User: How can a nanobody grip a helical surface where a few nonpolar side chains lie among many lysines and several acids? The target is a DUF302 domain-containing protein.

Target sequence: MLSTFKRILVATSIIGMSILSNSASAQSPHQFKSAYSFEDTVSRLESGIKDKGMSVFAVIDHAEAAKNAGLTMPPTKVIIFGNPKAGTPLMVKYPALALDLPLRVLVNQDQSGVNVIMHPYQTAFNNLQLPVQDGEALGQAEKLVQKLVMQQ

Starting nanobody: QVQLQESGGGLVQPGGSLRLSCAASGDGFRILIAGWYRQAPGHQRELVAVKISEDLTFYTESVKGRFTISRDNARKMVYLQMNSLKPEDTAVYYCNANVIDLRDKDLPLDDYWGQGTQVTVSS

Predicted structure:
């Protein structure tokens, strides 16, 4: 007699299962305070990366670009860096990683001081469903960045 | 500190085989990236093979299917098996390693090179 109401209650549970698959991939960036001024932080990163046999491919100066457009913003640079010895095998095996390599580190200055910000390499690997153990060299480069800017 | 020493080079006929070895000596480190490079007279040093992990290797196109990089982490050895050798493989072969310094828990990425071993392929 009440079989219709029982069928309605059973049918409402199916929708919840299809939504859950992807929300865990939203990784917070690594963010830490530099022990140094803005200029010294950038200089230590560039020199330290090169001293470890990696390359600095570009430095994007957002505040300079803003100034050239007639606008103002706080000191803000992105250092684009990596090691082709590690990056090339990764991008050959996993071509879509070329969107997320080489590595990038943001240095900016705000009222609280100088910040150093990067995405964990695992963010791109998880989004592409790649084995994160293949990215160990990228993780070591992230540790280098932290050591170069934190107090010893 | 870390020293790399190659061995196994020599003179071989075309179609022959050689196995290069690279011994990493010293203490307090782990090899992260292992590689072999070569330099022919009048040319720049070029990558031959690199091994990032058990399953992640890269070979320059001219050696694919003929050369195999491997390593023994416990003995800190890196190998290059070279089969079906050609005269254009004639070069000095260098071992390269990126290492983790286990005594500096925060940061180890040091890059080391061997002295090189001559491989000569001639009829």
């Amino acid at each position: 007699m009440l079989s219709t109401f029982k069928r309605i209650l059973v049918a409402t549970s199916i929708i919840g299962m299809s939504i859950l698959s992807n929300s865990a991939s939203a990784q917070s960036p690594h963010q830490f305070k530099s022990a140094y001024s803005f200029e010294d932080t950038v200089s230590r990163l560039e020199s330290g990366i090169k001293d470890k046999g990696m390359s600095v491919f570009a430095v994007i100066d957002h505040a300079e670009a803003a100034k050239n457009a007639g606008l103002t913003m706080p000191p803000t640079k992105v250092i684009i860096f990596g090691n082709p010895k590690a990056g090339t095998p990764l991008m050959v095996k996993y071509p879509a990683l070329a969107l997320d390599l080489p590595l990038r580190v943001l240095v900016n200055q705000d009222q609280s001081g100088v910040n150093v910000i990067m995405h964990p390499y695992q963010t791109a690997f998880n989004n592409l469903q790649l084995p994160v153990q293949d990215g160990e060299a990228l993780g070591q480069a992230e540790k280098l960045v932290q050591k170069l800017v934190m107090q010893q | 500190q870390v020293q790399l020493q190659e061995s196994g080079g020599g003179l071989v006929q075309p179609g022959g085989s050689l196995r290069l070895s690279c011994a990493a000596s010293g203490d307090g480190f782990r090899i992260l990236i292992a590689g072999w490079y070569r330099q022919a007279p009048g040319h720049q040093r070029e990558l031959v093979a690199v091994k990032i992990s058990e399953d992640l290797t890269f070979y320059t196109e001219s050696v694919k299917g003929r050369f195999t990089i491997s390593r023994d982490n416990a003995r800190k050895m890196v190998y290059l098996q070279m089969n079906s050798l050609k005269p254009e493989d004639t070069a000095v072969y260098y071992c390269n390693a990126n290492v983790i310094d286990l005594r500096d828990k925060d940061l180890p990425l040091d890059d080391y090179w061997g002295q090189g071993t001559q491989v000569t392929v001639s009829s």

Reply: It has to cover the nonpolar patches while leaving nearby charges either paired or exposed to water. All structures and binding effects here are predictions from scoring modelled interfaces, not measurements. Numbering is sequential along each chain, not by an antibody scheme. Each round makes swaps in the best nanobody so far, called the reference.

User: What happens with tyrosine in place of Leu32, arginine in place of Phe58 and serine in place of Asp106?

Reply: The result is inferior by the score. In the reference, Leu32 in CDR1 rests against target Glu136 and Ala137, Phe58 in CDR2 covers target Pro89 and Val92, and Asp106 in CDR3 grazes target Lys143 and Lys147. The variant cannot be placed reliably, so the cause is unclear.

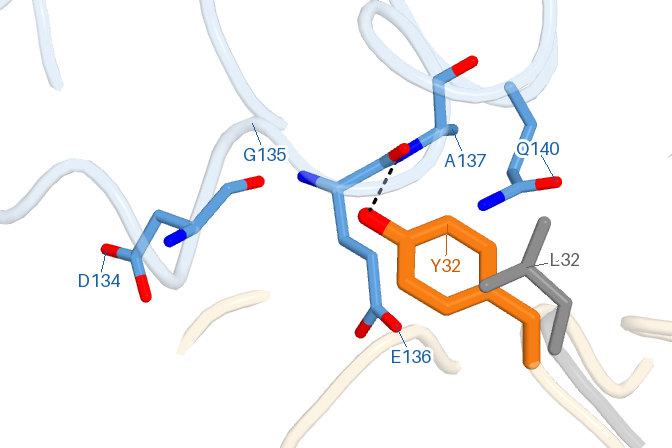
Tyrosine (orange) in place of Leu32 (gray), with target residues including Glu136, Ala137 and Gln140 in blue. Throughout, dashed lines are the polar contacts of just the one model drawn; some don't hold up in repeat predictions, and the text doesn't count them.

User: And serine in place of Asp106 alone?

Reply: It scores about level, so the reference stays. Serine hydrogen-bonds to target Lys147, but two packing contacts elsewhere disappear. The previous setback therefore probably involves position 32, 58 or both.

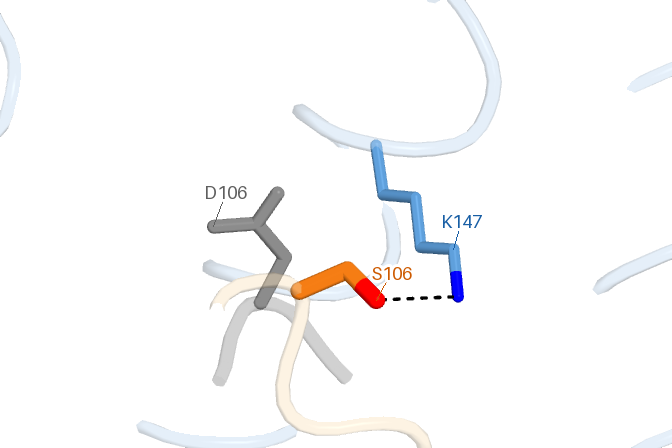
Serine in place of Asp106, beside target Lys147.

User: What about lysines in place of Leu32 and Leu56, with tryptophan in place of Leu109?

Reply: That is far inferior by the score, with no dependable pose. Leu56 in CDR2 normally lies against target Leu90, Lys93 and Asp134, while Leu109 in CDR3 only brushes target Lys52. Burying charges at 32 and 56 may be costly, though tryptophan's bulk could also matter.

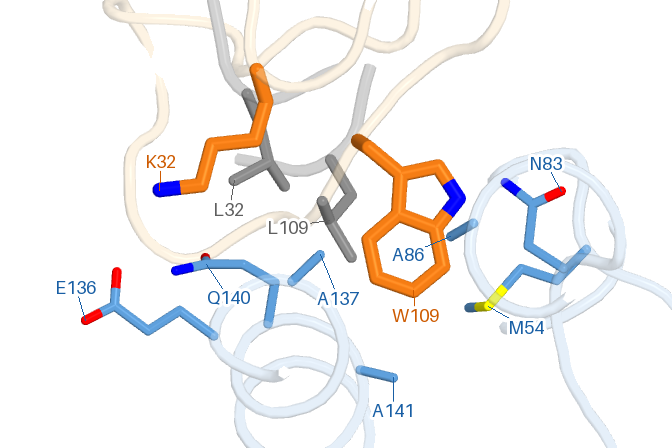
Tryptophan in place of Leu109 and lysine in place of Leu32, with target residues including Met54, Glu136 and Gln140.

User: Threonine in place of Arg30?

Reply: By the score, it is inferior. Arg30 in CDR1 forms a salt bridge with target Glu136, which short, neutral threonine cannot reproduce. That loss is the likely cause, although the new pose is uncertain.

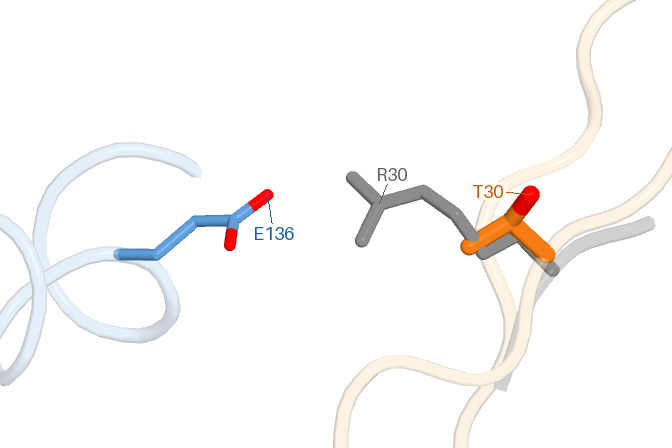
Threonine in place of Arg30, with target Glu136.

User: Alanine in place of Leu109?

Reply: This swap is superior by the score and enters the reference. Where leucine hardly reaches target Lys52, alanine sits against target Gln140 and hydrogen-bonds to it through the backbone. Nearby, binder Lys105 gains a backbone bond to target Lys143, and binder Pro108 meets target Lys143 and Lys147. Removing leucine seems to let CDR3 settle, although binder Ser53 loses its bond to target Asp134.

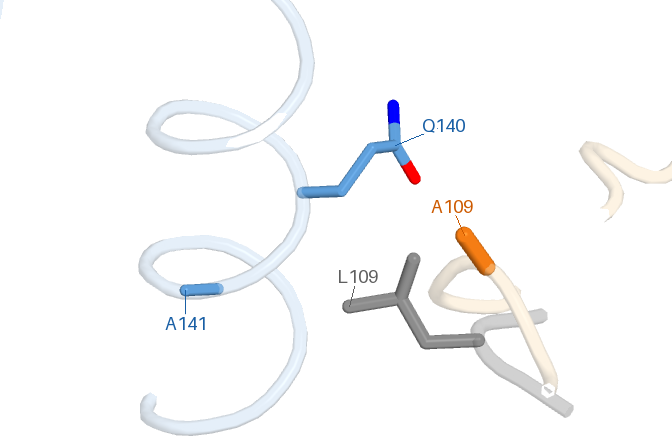
Alanine in place of Leu109, with target Gln140 and Ala141.

User: Histidine in place of Arg30, plus isoleucine in place of Leu107?

Reply: The pair is far inferior by the score. Histidine, shorter and mostly neutral, keeps no lasting contact where arginine pairs with target Glu136. Position 107 in CDR3 only skims the target either way, so suspicion again falls on the missing salt bridge.

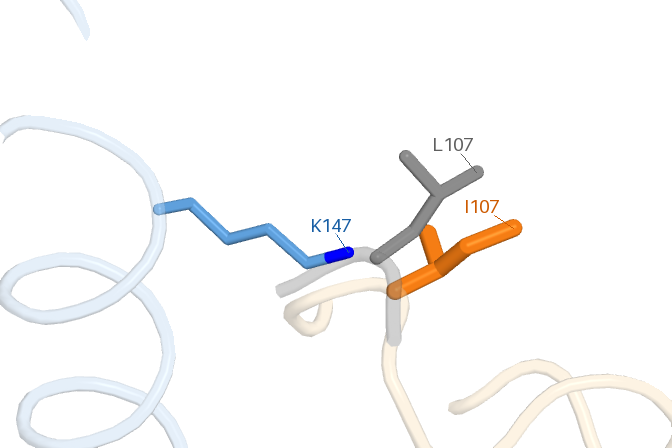
Isoleucine in place of Leu107, with target Lys147.

User: Isoleucine in place of Leu32 and leucine in place of Ile52?

Reply: The score hardly moves, and neither is kept. Position 32 retains target Glu136 and Ala137 and adds Gln140, while position 52 in CDR2 still covers target Ala86 and Pro89. Both spots appear to tolerate a reshaped aliphatic side chain.

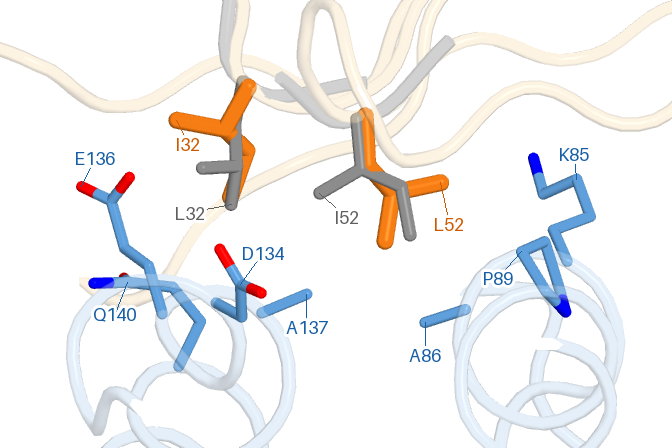
Isoleucine in place of Leu32 and leucine in place of Ile52, with target residues including Ala86, Pro89 and Ala137.

User: Isoleucine in place of Leu56, with glutamate in place of Leu107?

Reply: Together they are superior by the score, and both carry forward. Glutamate turns a glancing contact into a salt bridge with target Lys147. Ile56 keeps target Pro89, Lys93 and Asp134 but cedes Leu90 to binder Ile52. Binder Ser53 regains its bond to target Asp134, and binder Tyr37 bonds to target Lys85. This round cannot divide the credit.

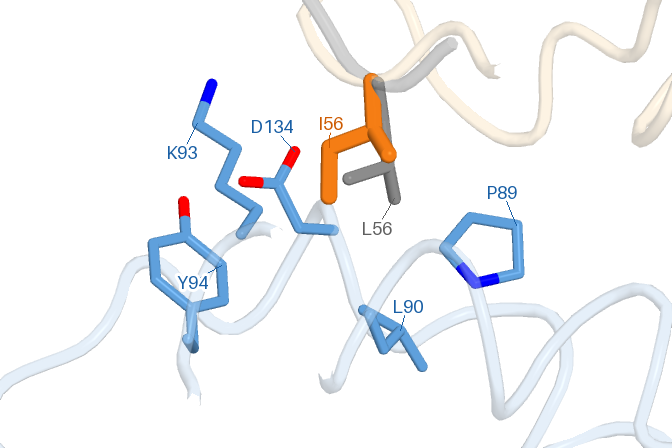
Isoleucine in place of Leu56, with target Pro89, Leu90, Lys93, Tyr94 and Asp134.

User: Valine in place of Ile100 and lysine in place of Ala109?

Reply: They roughly tie with the reference, which stands. Valine in CDR3 meets target Gln140 as isoleucine does. Lysine gives up alanine's hold on that glutamine and merely grazes target Asp51 and Lys52. Binder Glu107 loses its salt bridge, but new backbone bonds to target Lys52 and Lys147 may compensate.

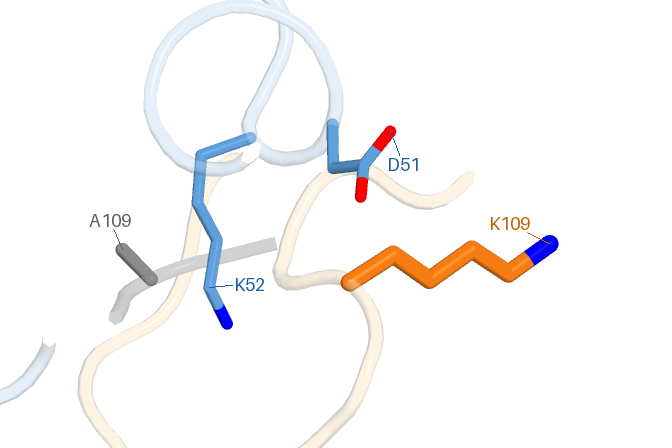
Lysine in place of Ala109 near target Asp51 and Lys52, with the old binder laid onto the new pose.

User: Arginine in place of Ile52, tryptophan in place of Asp106 and glutamate in place of Pro108?

Reply: This combination is far inferior by the score and yields no trustworthy pose. In the reference, Ile52 covers target Ala86, Pro89 and Leu90, Pro108 lies against target Lys143, Leu144 and Lys147, and Asp106 has no steady partner. Charges plausibly suit those two packing sites poorly, but no swap is isolated.

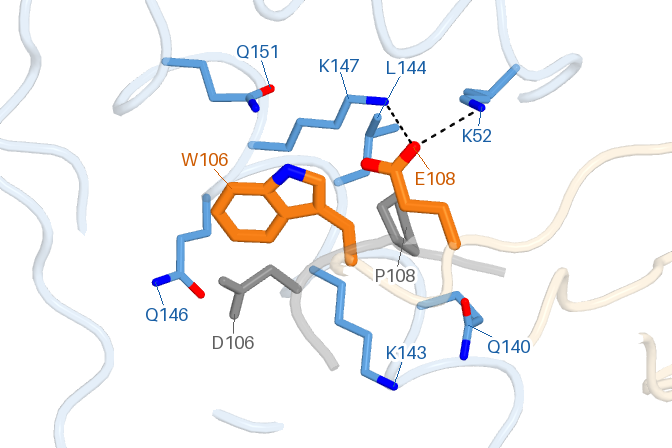
Glutamate in place of Pro108 and tryptophan in place of Asp106, with target residues including Lys143, Leu144 and Lys147.

User: Valine in place of Ser53, leucine in place of Ile56 and isoleucine in place of Pro108?

Reply: The score rates this inferior. Valine lacks the hydroxyl that bonds to target Asp134, Leu56 takes target Leu90 back from binder Ile52, and Ile108 misses target Lys147. Any of these might outweigh a new salt bridge between binder Asp55 and target Lys93.

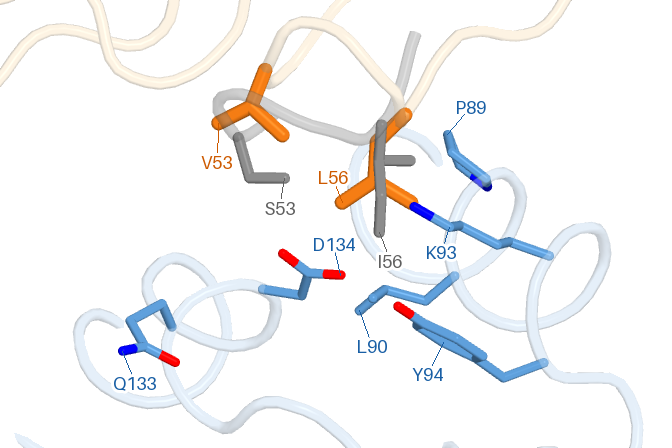
Leucine in place of Ile56 and valine in place of Ser53, with target residues including Leu90, Lys93 and Asp134.

User: Tyrosine in place of Phe29, aspartate in place of Asn98 and serine in place of Asp106?

Reply: Superior by the score, this becomes the reference. Asn98 in CDR3 has no stable target contact, whereas aspartate forms a salt bridge with target Lys85. Binder Asn96 also replaces Tyr37 as that lysine's hydrogen-bond partner. Position 29 stays unengaged and Ser106 only brushes target Lys143, so the new charge pair is the likeliest, though unproven, explanation.

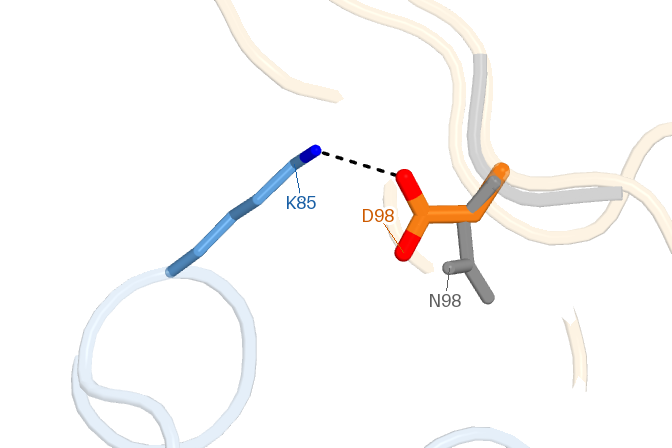
Aspartate in place of Asn98, with target Lys85.

User: Asparagine in place of Ile56 and arginine in place of Pro108?

Reply: These come out far inferior by the score. Asparagine loses isoleucine's packing against target Asp134. Arginine leaves target Leu144 and brings positive charge near target Lys52 and Lys147, while CDR3's backbone bonds to target Gln140 and Lys143 vanish. Repulsion and a disturbed loop may both contribute.

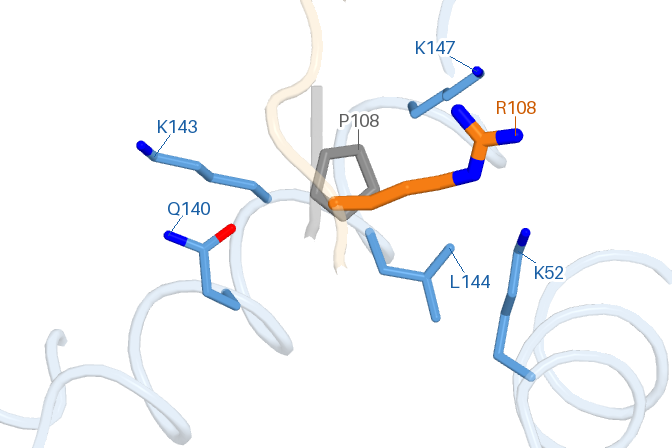
Arginine in place of Pro108, with target residues including Lys52, Leu144 and Lys147.

User: Glutamate in place of Leu32?

Reply: On its own, this swap is far inferior by the score. Leucine touches target Glu136, Ala137 and Gln140, but glutamate keeps only Ala137. Binder Arg30 loses its salt bridge and Ser53 its hydrogen bond, suggesting that target Glu136 and Asp134 repel the added acid.

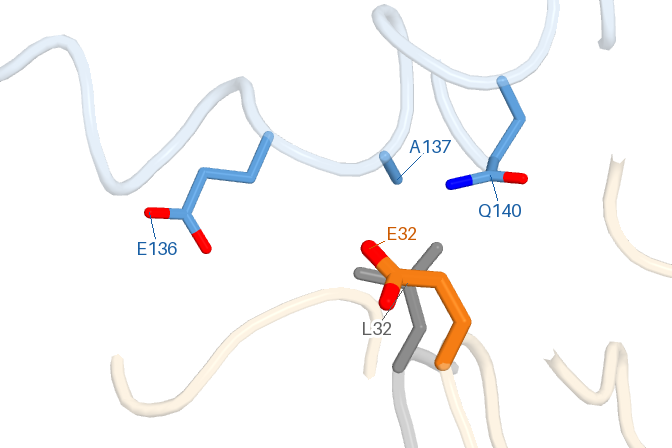
Glutamate in place of Leu32, with target Glu136, Ala137 and Gln140.

User: Leucine in place of Ile56, by itself?

Reply: Leucine is inferior by the score, so isoleucine stays. Packing shifts from target Pro89 to Leu90, and binder Leu32 loses touch with target Gln140. Branching nearer the backbone apparently fits this spot better.

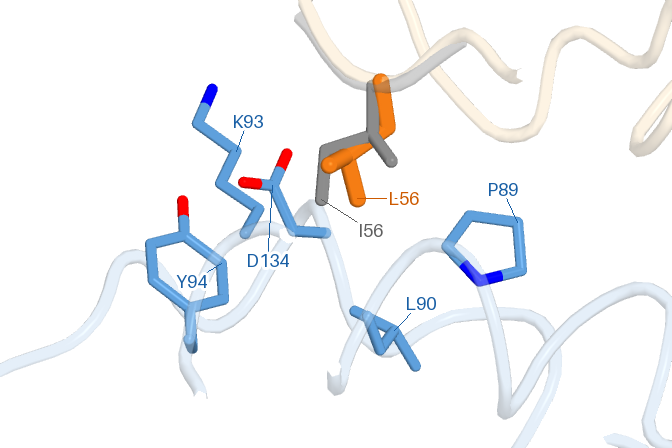
Leucine in place of Ile56, with target residues including Pro89, Leu90 and Lys93.

User: Phenylalanine in place of Val99 and proline in place of Lys105?

Reply: The variant is superior by the score, and both CDR3 swaps are kept. The contacts do not explain why: position 99 has no steady target partner either way, and position 105 keeps its backbone bond to target Lys143. Proline might stiffen the loop, but that is conjecture.

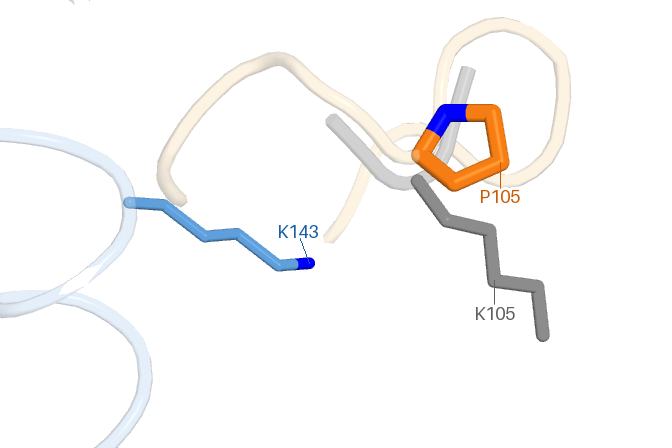
Proline in place of Lys105, with target Lys143.

User: Which design is best overall?

Reply: That latest reference, which is far superior to the start by the score and has a confidently predicted interface. It carries Tyr29, Ile56, Asp98, Phe99, Pro105, Ser106, Glu107 and Ala109.

Final nanobody: QVQLQESGGGLVQPGGSLRLSCAASGDGYRILIAGWYRQAPGHQRELVAVKISEDITFYTESVKGRFTISRDNARKMVYLQMNSLKPEDTAVYYCNADFIDLRDPSEPADDYWGQGTQVTVSS

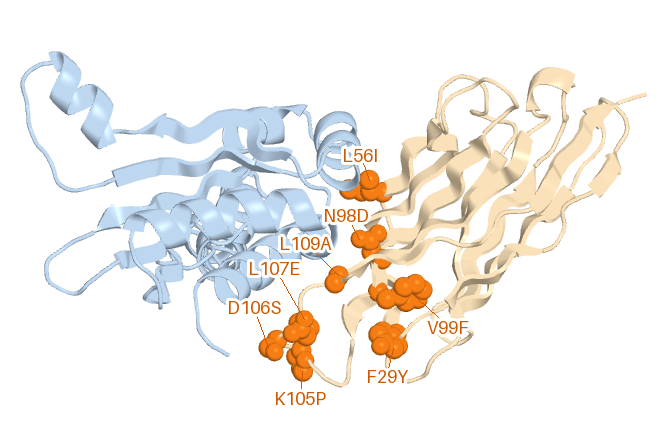
The final complex, with the target pale blue, the binder pale orange and side chains that differ from the start as orange spheres.

User: What does this target want from a binder?

Reply: The predictions favor nonpolar packing bordered by matched charges. Aliphatic side chains suit binder position 32, against target Ala137, and positions 52 and 56, around target Pro89, with isoleucine preferred at 56. Binder Phe58 also covers that proline, and Pro108 rests on target Leu144.

Around these, the favored design pairs binder Arg30 with target Glu136 and the hydroxyl of binder Ser53 with target Asp134. Binder Asp98, Glu107 and Asp110 meet target Lys85, Lys147 and Lys52 respectively, while the CDR3 backbone bonds to target Gln140 and Lys143.

The predictions argue against losing Arg30 or putting an acid at 32. With less certainty, because those swaps come in groups, they also disfavor charged or polar side chains at 52, 56, 58 and 108.